# Single substitutions in a minibinder against a PadR-family regulator

The target was a PadR-family DNA-binding transcriptional regulator from Desulfosporosinus.

Target sequence: MSRSKQSRHTNAFILLLLEKSSSAYGAQILSSLQEELPFCLTDSPSVYRALQDMEEKQWVESSWKTSETGSPRKWYSITPSGQAALKNYALDISQRKENLEYFLNNYTQIINDKSERGIQDDKI

Starting binder, 86 residues: SAFRIIEITPAQRAVLRVVERNQDVMTGALRQVAREAETVEESKALLKRLTDENGVHFTDDEIAFLVAVIGADFKDMVEVDRARNQ

All structures and outcomes described here were predicted by computation, and none was measured in an experiment.

1. The first mutant, R31F, was far superior to the starting design by the score. Arg31, on the binder's second helix, had rested against the target's Pro45, whereas phenylalanine reached Ser44 and Tyr48 as well. A proline and a tyrosine offer good surfaces for an aromatic ring, which probably outweighed some packing lost elsewhere. This mutant became the parent, the design on which further substitutions were made and against which they were judged.

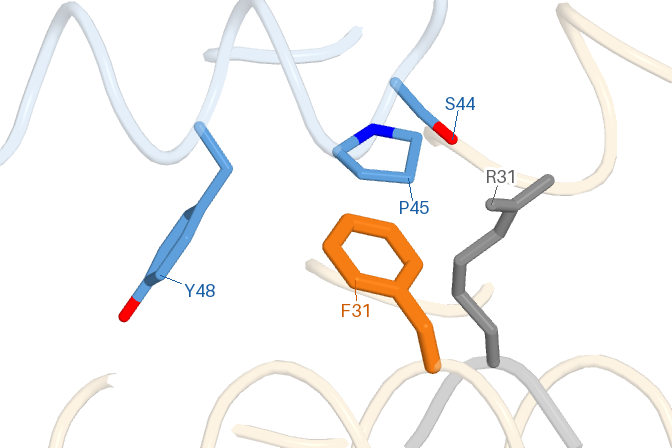
R31F beside target Ser44, Pro45 and Tyr48, with the old side chain in gray, the new one in orange and target residues in blue. Here and below, any dashes link polar atoms that lie close in one sampled model; a bond that most other predictions lack is treated as absent in the text.

2. D81L, on the binder's fourth helix, was computed to be strongly unfavorable. Asp81 had hydrogen-bonded to both the backbone and the side chain of target Ser44, and with leucine the binder could no longer be placed reliably. A hydrocarbon side chain cannot make those bonds, which suggests that they helped anchor the helix. Asp81 was kept.

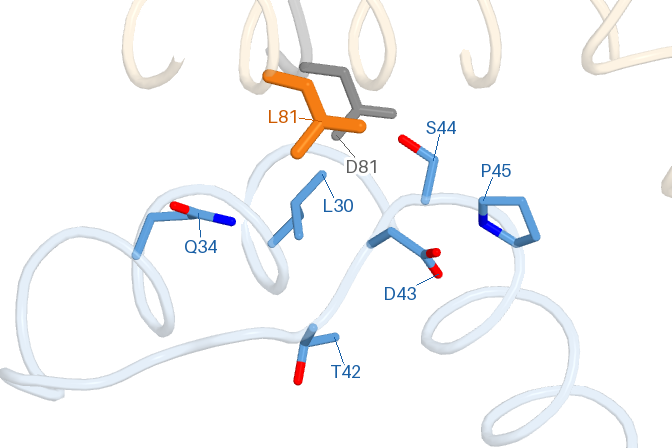
D81L with target Asp43, Ser44, Pro45 and nearby residues.

3. R84Q, near the end of the same helix, was computed to be neutral and was not carried forward. Arginine had lain against target Gln34 and hydrogen-bonded to the backbone of Thr42. Glutamine kept the packing and bonded to Gln34 itself, apparently an even exchange.

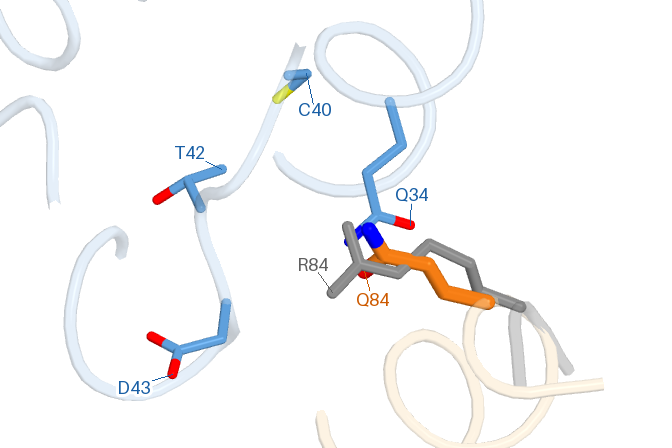
R84Q with target Gln34, Cys40, Thr42 and Asp43.

4. By the score, V80Y was far inferior to the parent. Val80, also on the fourth helix, had sat against Ala27, Leu30 and Ser31 on a target helix. The mutant gave no dependable model of the complex, so its contacts could not be read, but tyrosine may simply have been too large for the space.

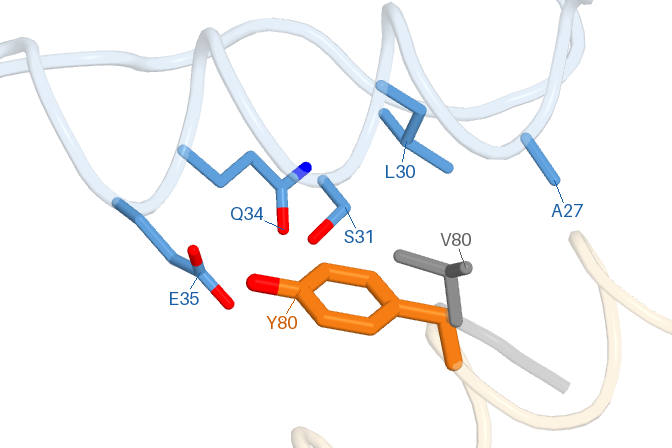
V80Y with target Ala27, Leu30, Ser31, Gln34 and Glu35.

5. The fourth-helix substitution M77S was computed to be unfavorable. Methionine had stretched across the target's Gly26, Ala27 and Tyr48. Serine gained a hydrogen bond to Tyr48 but reached neither Gly26 nor Ala27, and binder Val80 also lost touch with Ala27. The new bond and some added packing elsewhere seemingly did not replace the long nonpolar side chain.

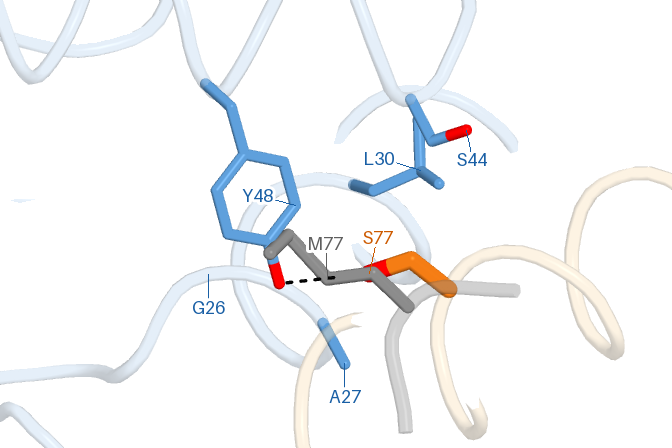
M77S with target Gly26, Ala27, Leu30, Ser44 and Tyr48.

6. V80E came out far inferior by the score. Valine's fit against target Ala27, Leu30 and Ser31 gave way to a complex with no trustworthy arrangement. Glutamate is both longer and charged, and either property could be costly against this largely nonpolar patch.

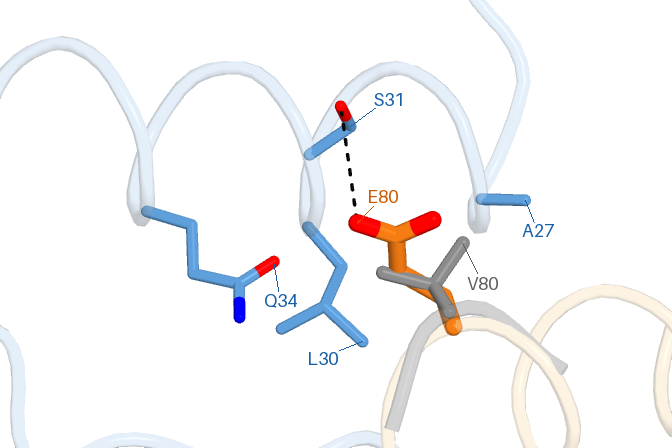
V80E with target Ala27, Leu30, Ser31 and Gln34.

7. V80F was computed to be strongly unfavorable, and again the binder's position on the target was uncertain. Since phenylalanine is nonpolar, hydrophobicity alone was evidently not enough to replace valine against target Leu30 and its neighbors. Size and shape were the likelier constraint, and Val80 stayed.

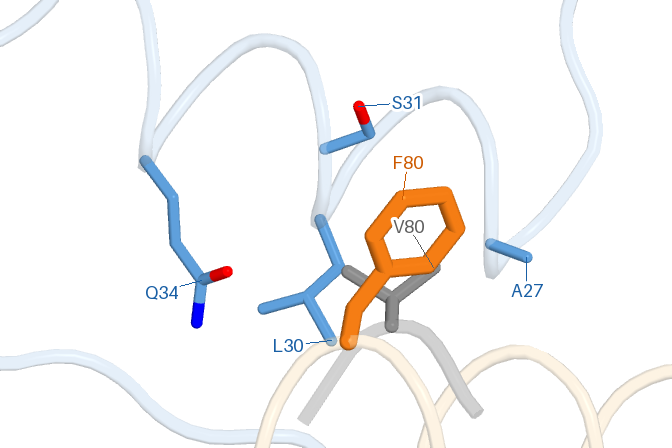
V80F with target Ala27, Leu30, Ser31 and Gln34.

8. The V69A mutant, altered earlier in the fourth helix, was inferior by the score. Alanine touched the target's Trp64 as valine had, but binder Ile6 and Asp73 both lost contact with that ring. Asp73 picked up polar bonds to target Arg73 and the backbone of Lys74, yet the thinner packing around the tryptophan probably counted for more.

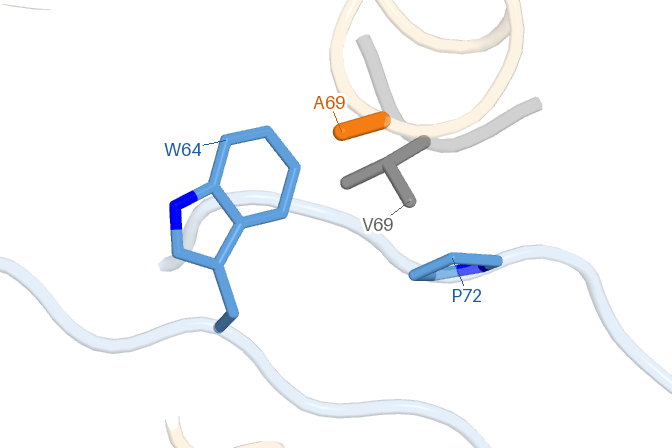
V69A with target Trp64 and Pro72.

9. F3Y, in the binder's N-terminal loop, was computed to be favorable and gave the new parent. Phenylalanine had lain on Thr66, Ser67 and Trp75 of the target's strands. Tyrosine held on to these and added Lys65, which binder Ile6 now touched too. The hydroxyl may suit this partly polar surface while the ring preserves the packing, although no new hydrogen bond appeared.

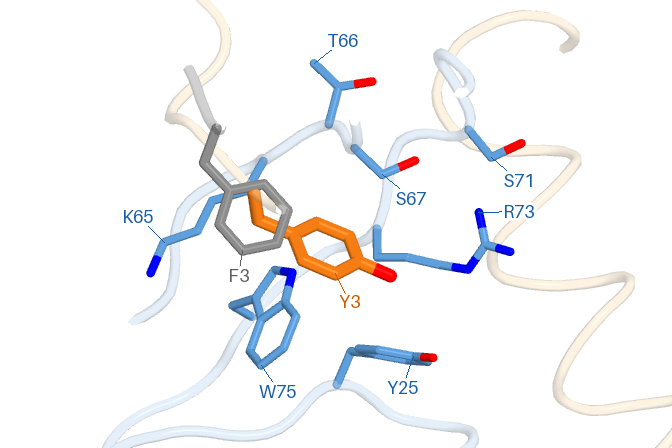
F3Y with target Lys65, Thr66, Ser67, Trp75 and surrounding residues.

10. R84P was inferior to this parent by the score. Arginine had leaned on target Gln34 and bonded to the backbone of Cys40 and Thr42, while proline made no lasting contact with the target. Lacking a backbone amide hydrogen, proline may also have disturbed the end of the binder's helix.

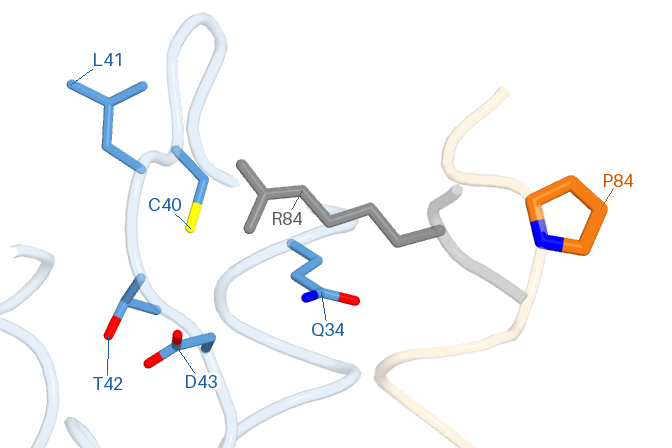
R84P with target Gln34 and the stretch from Cys40 to Asp43.

11. In the N-terminal loop, R4L was computed to be unfavorable. The main-chain hydrogen bond to target Thr66 survived, but arginine's salt bridge to Glu68 was gone. That loss may have contributed, or a branched hydrophobic side chain may sit poorly at this polar edge.

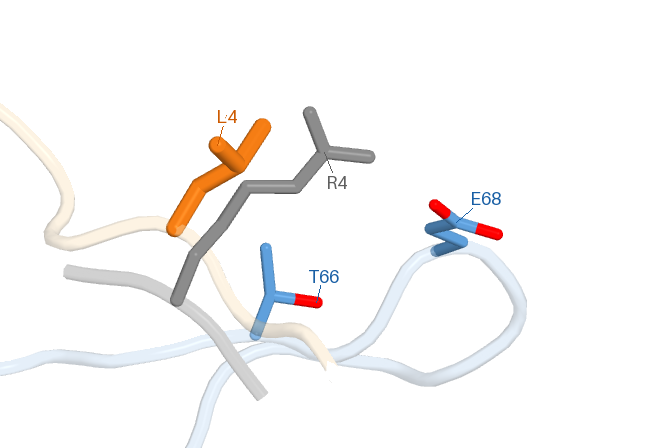
R4L with target Thr66 and Glu68.

12. I70Y, on the fourth helix, proved superior by the score and was carried forward. Tyrosine met target Trp64, as isoleucine had. Nearby, binder Leu16 came into contact with the tryptophan, while binder Asp73 left it and hydrogen-bonded to the target backbone at Gly26 and Ala27. The gain could reflect contact between aromatic rings, these local adjustments, or both.

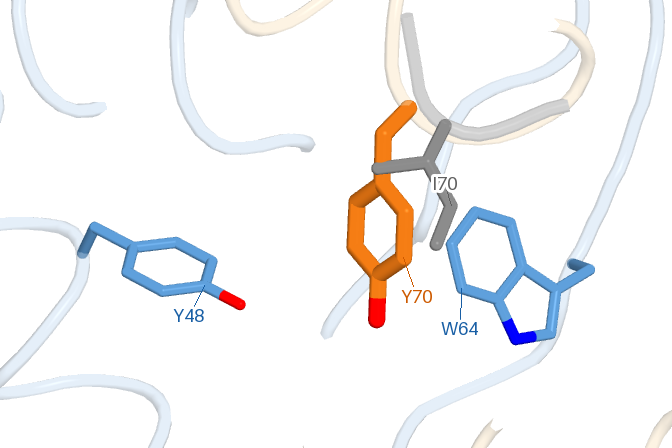
I70Y with target Tyr48 and Trp64.

13. A72S was level with the parent by the score and was not kept. At this fourth-helix position, alanine and serine alike only grazed target Ser71, Pro72 and Arg73. Binder Asp73 lost its bonds to target Gly26 and Ala27 at no evident cost, which argues against their being the main benefit of I70Y.

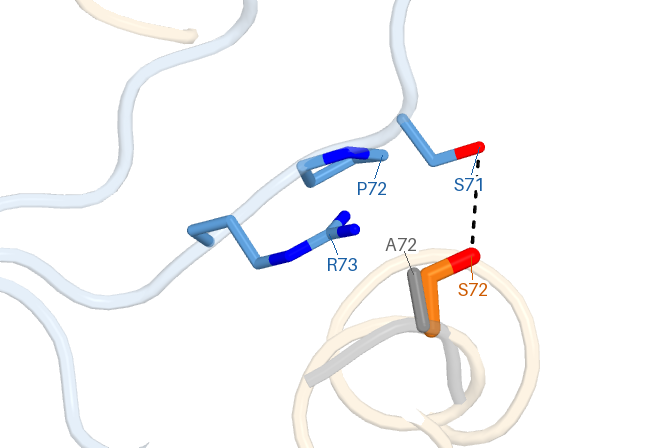
A72S with target Ser71, Pro72 and Arg73.

14. R4M was computed to be neutral, so Arg4 remained. Both residues made the main-chain bond to target Thr66, and in this parent arginine showed no salt bridge to Glu68. There may therefore have been less to lose than with R4L, or flexible methionine may be easier to accommodate than leucine. The contacts did not settle which.

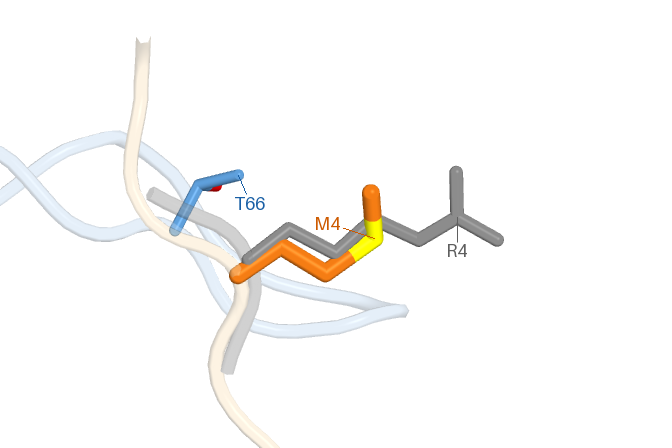
R4M with target Thr66.

15. On the second helix, T27V made no appreciable difference to the score. Valine, similar in shape to threonine, kept the contact with target Tyr48 and added Arg49. Binder Asp73 meanwhile exchanged its polar partners for the backbone of target Lys74. The threonine hydroxyl seemed dispensable, but the parent was left unchanged.

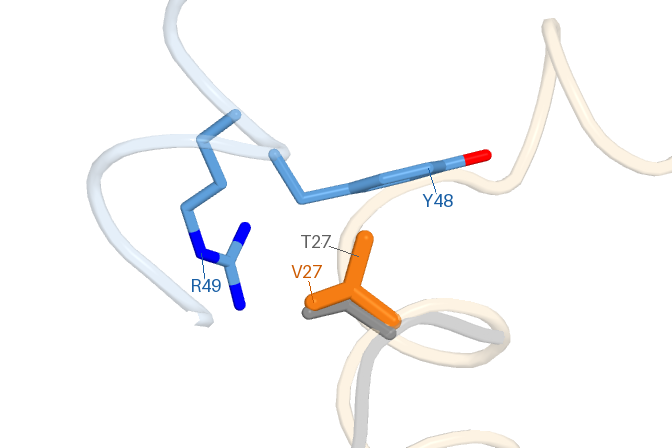
T27V with target Tyr48 and Arg49.

16. The A72L substitution was computed to be unfavorable. Leucine pressed against target Ser71 and Arg73, which alanine had hardly reached, but binder Asp73 lost its packing against Arg73 and its bond to Gly26. The extra bulk possibly crowded this edge of the interface, where the small serine had been tolerated.

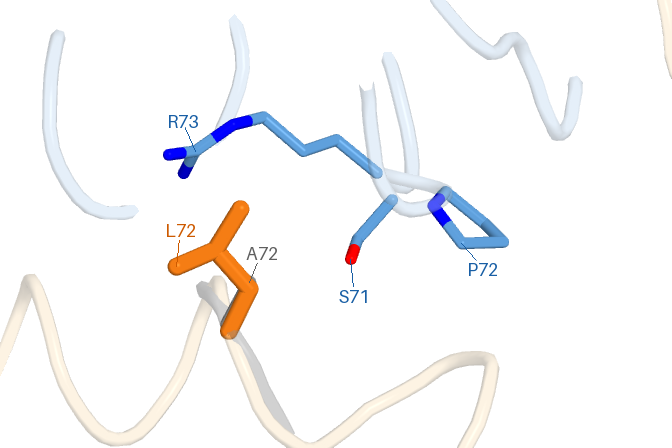
A72L with target Ser71, Pro72 and Arg73.

17. V69L was superior by the score and became the parent. Leucine retained valine's contact with target Trp64 and extended to Pro72, although binder Ile8 and Leu16 no longer touched the tryptophan. The progression from alanine through valine to leucine suggests that a larger aliphatic side chain filled this space more completely.

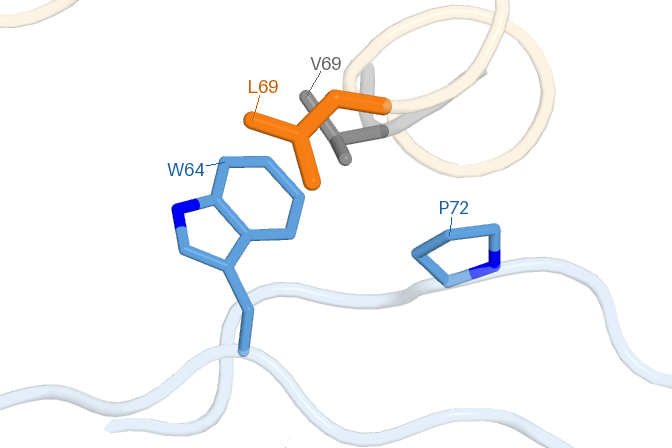
V69L with target Trp64 and Pro72.

18. V80M was computed to be unfavorable, though less severely than the other substitutions at this position. Methionine touched target Leu30 and Ser31 just as valine did, so the contacts alone did not explain the result. A flexible chain could perhaps adapt to a site that was still better suited to compact valine.

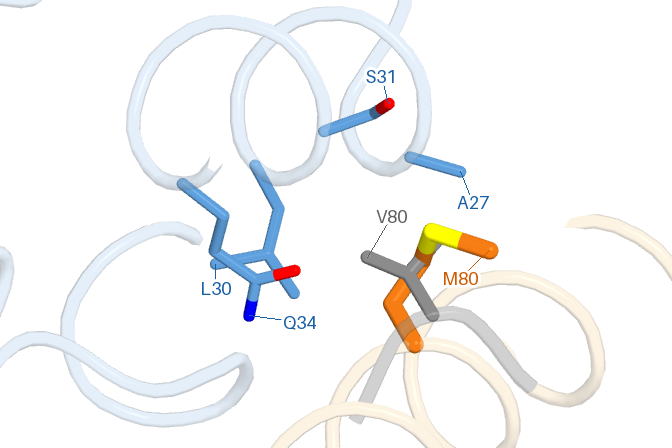
V80M with target Ala27, Leu30, Ser31 and Gln34.

19. R84W was about equal to the parent by the score and was not adopted. Tryptophan lay against target Gln34 but lacked arginine's hydrogen bond to the Cys40 backbone. Taken with the glutamine and proline mutants, this suggests that reaching Gln34 from an intact helix mattered more than the charge or that bond.

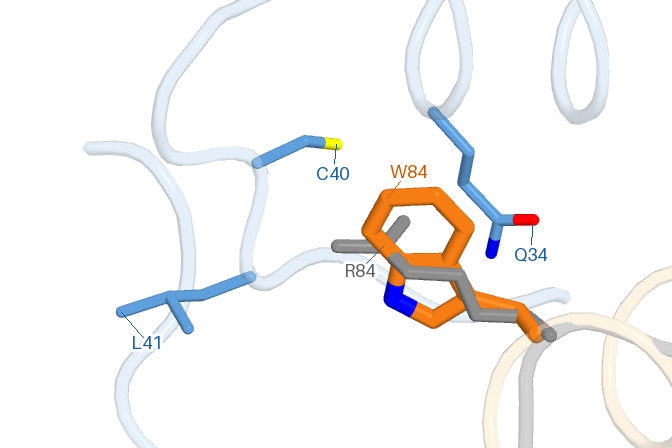
R84W with target Gln34, Cys40 and Leu41.

The best design was mutant 17, which carried F3Y, R31F, V69L and I70Y. It was far superior to the starting design by the score, and its interface was predicted with confidence.

Final sequence: SAYRIIEITPAQRAVLRVVERNQDVMTGALFQVAREAETVEESKALLKRLTDENGVHFTDDEIAFLVALYGADFKDMVEVDRARNQ

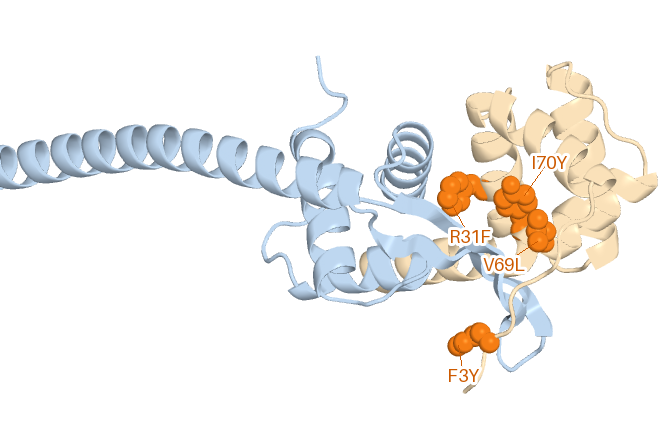
The final complex, with the target in pale blue, the binder in pale orange and the side chains that differ from the start as orange spheres.

For this target, the predictions favored good coverage of Tyr48 and Trp64. The largest gain came from phenylalanine at binder position 31, against target Ser44, Pro45 and Tyr48. Around target Trp64, they favored leucine at binder position 69 and tyrosine at 70. In the binder's N-terminal loop, tyrosine was preferred at position 3, while Arg4 and Ile6 paired through their backbones with target Thr66 and Trp64.

Further along the binder's fourth helix, the predictions favored a long nonpolar methionine at 77, a compact valine at 80, and an aspartate at 81 to hydrogen-bond with target Ser44. Binder positions 4, 27, 72 and 84 each tolerated some change. The substitutions most to be avoided were an aromatic residue or glutamate at 80 and leucine at 81. Smaller predicted penalties came from shortening the side chain at 69 or 77, and from leucine at 4 or 72, methionine at 80 or proline at 84.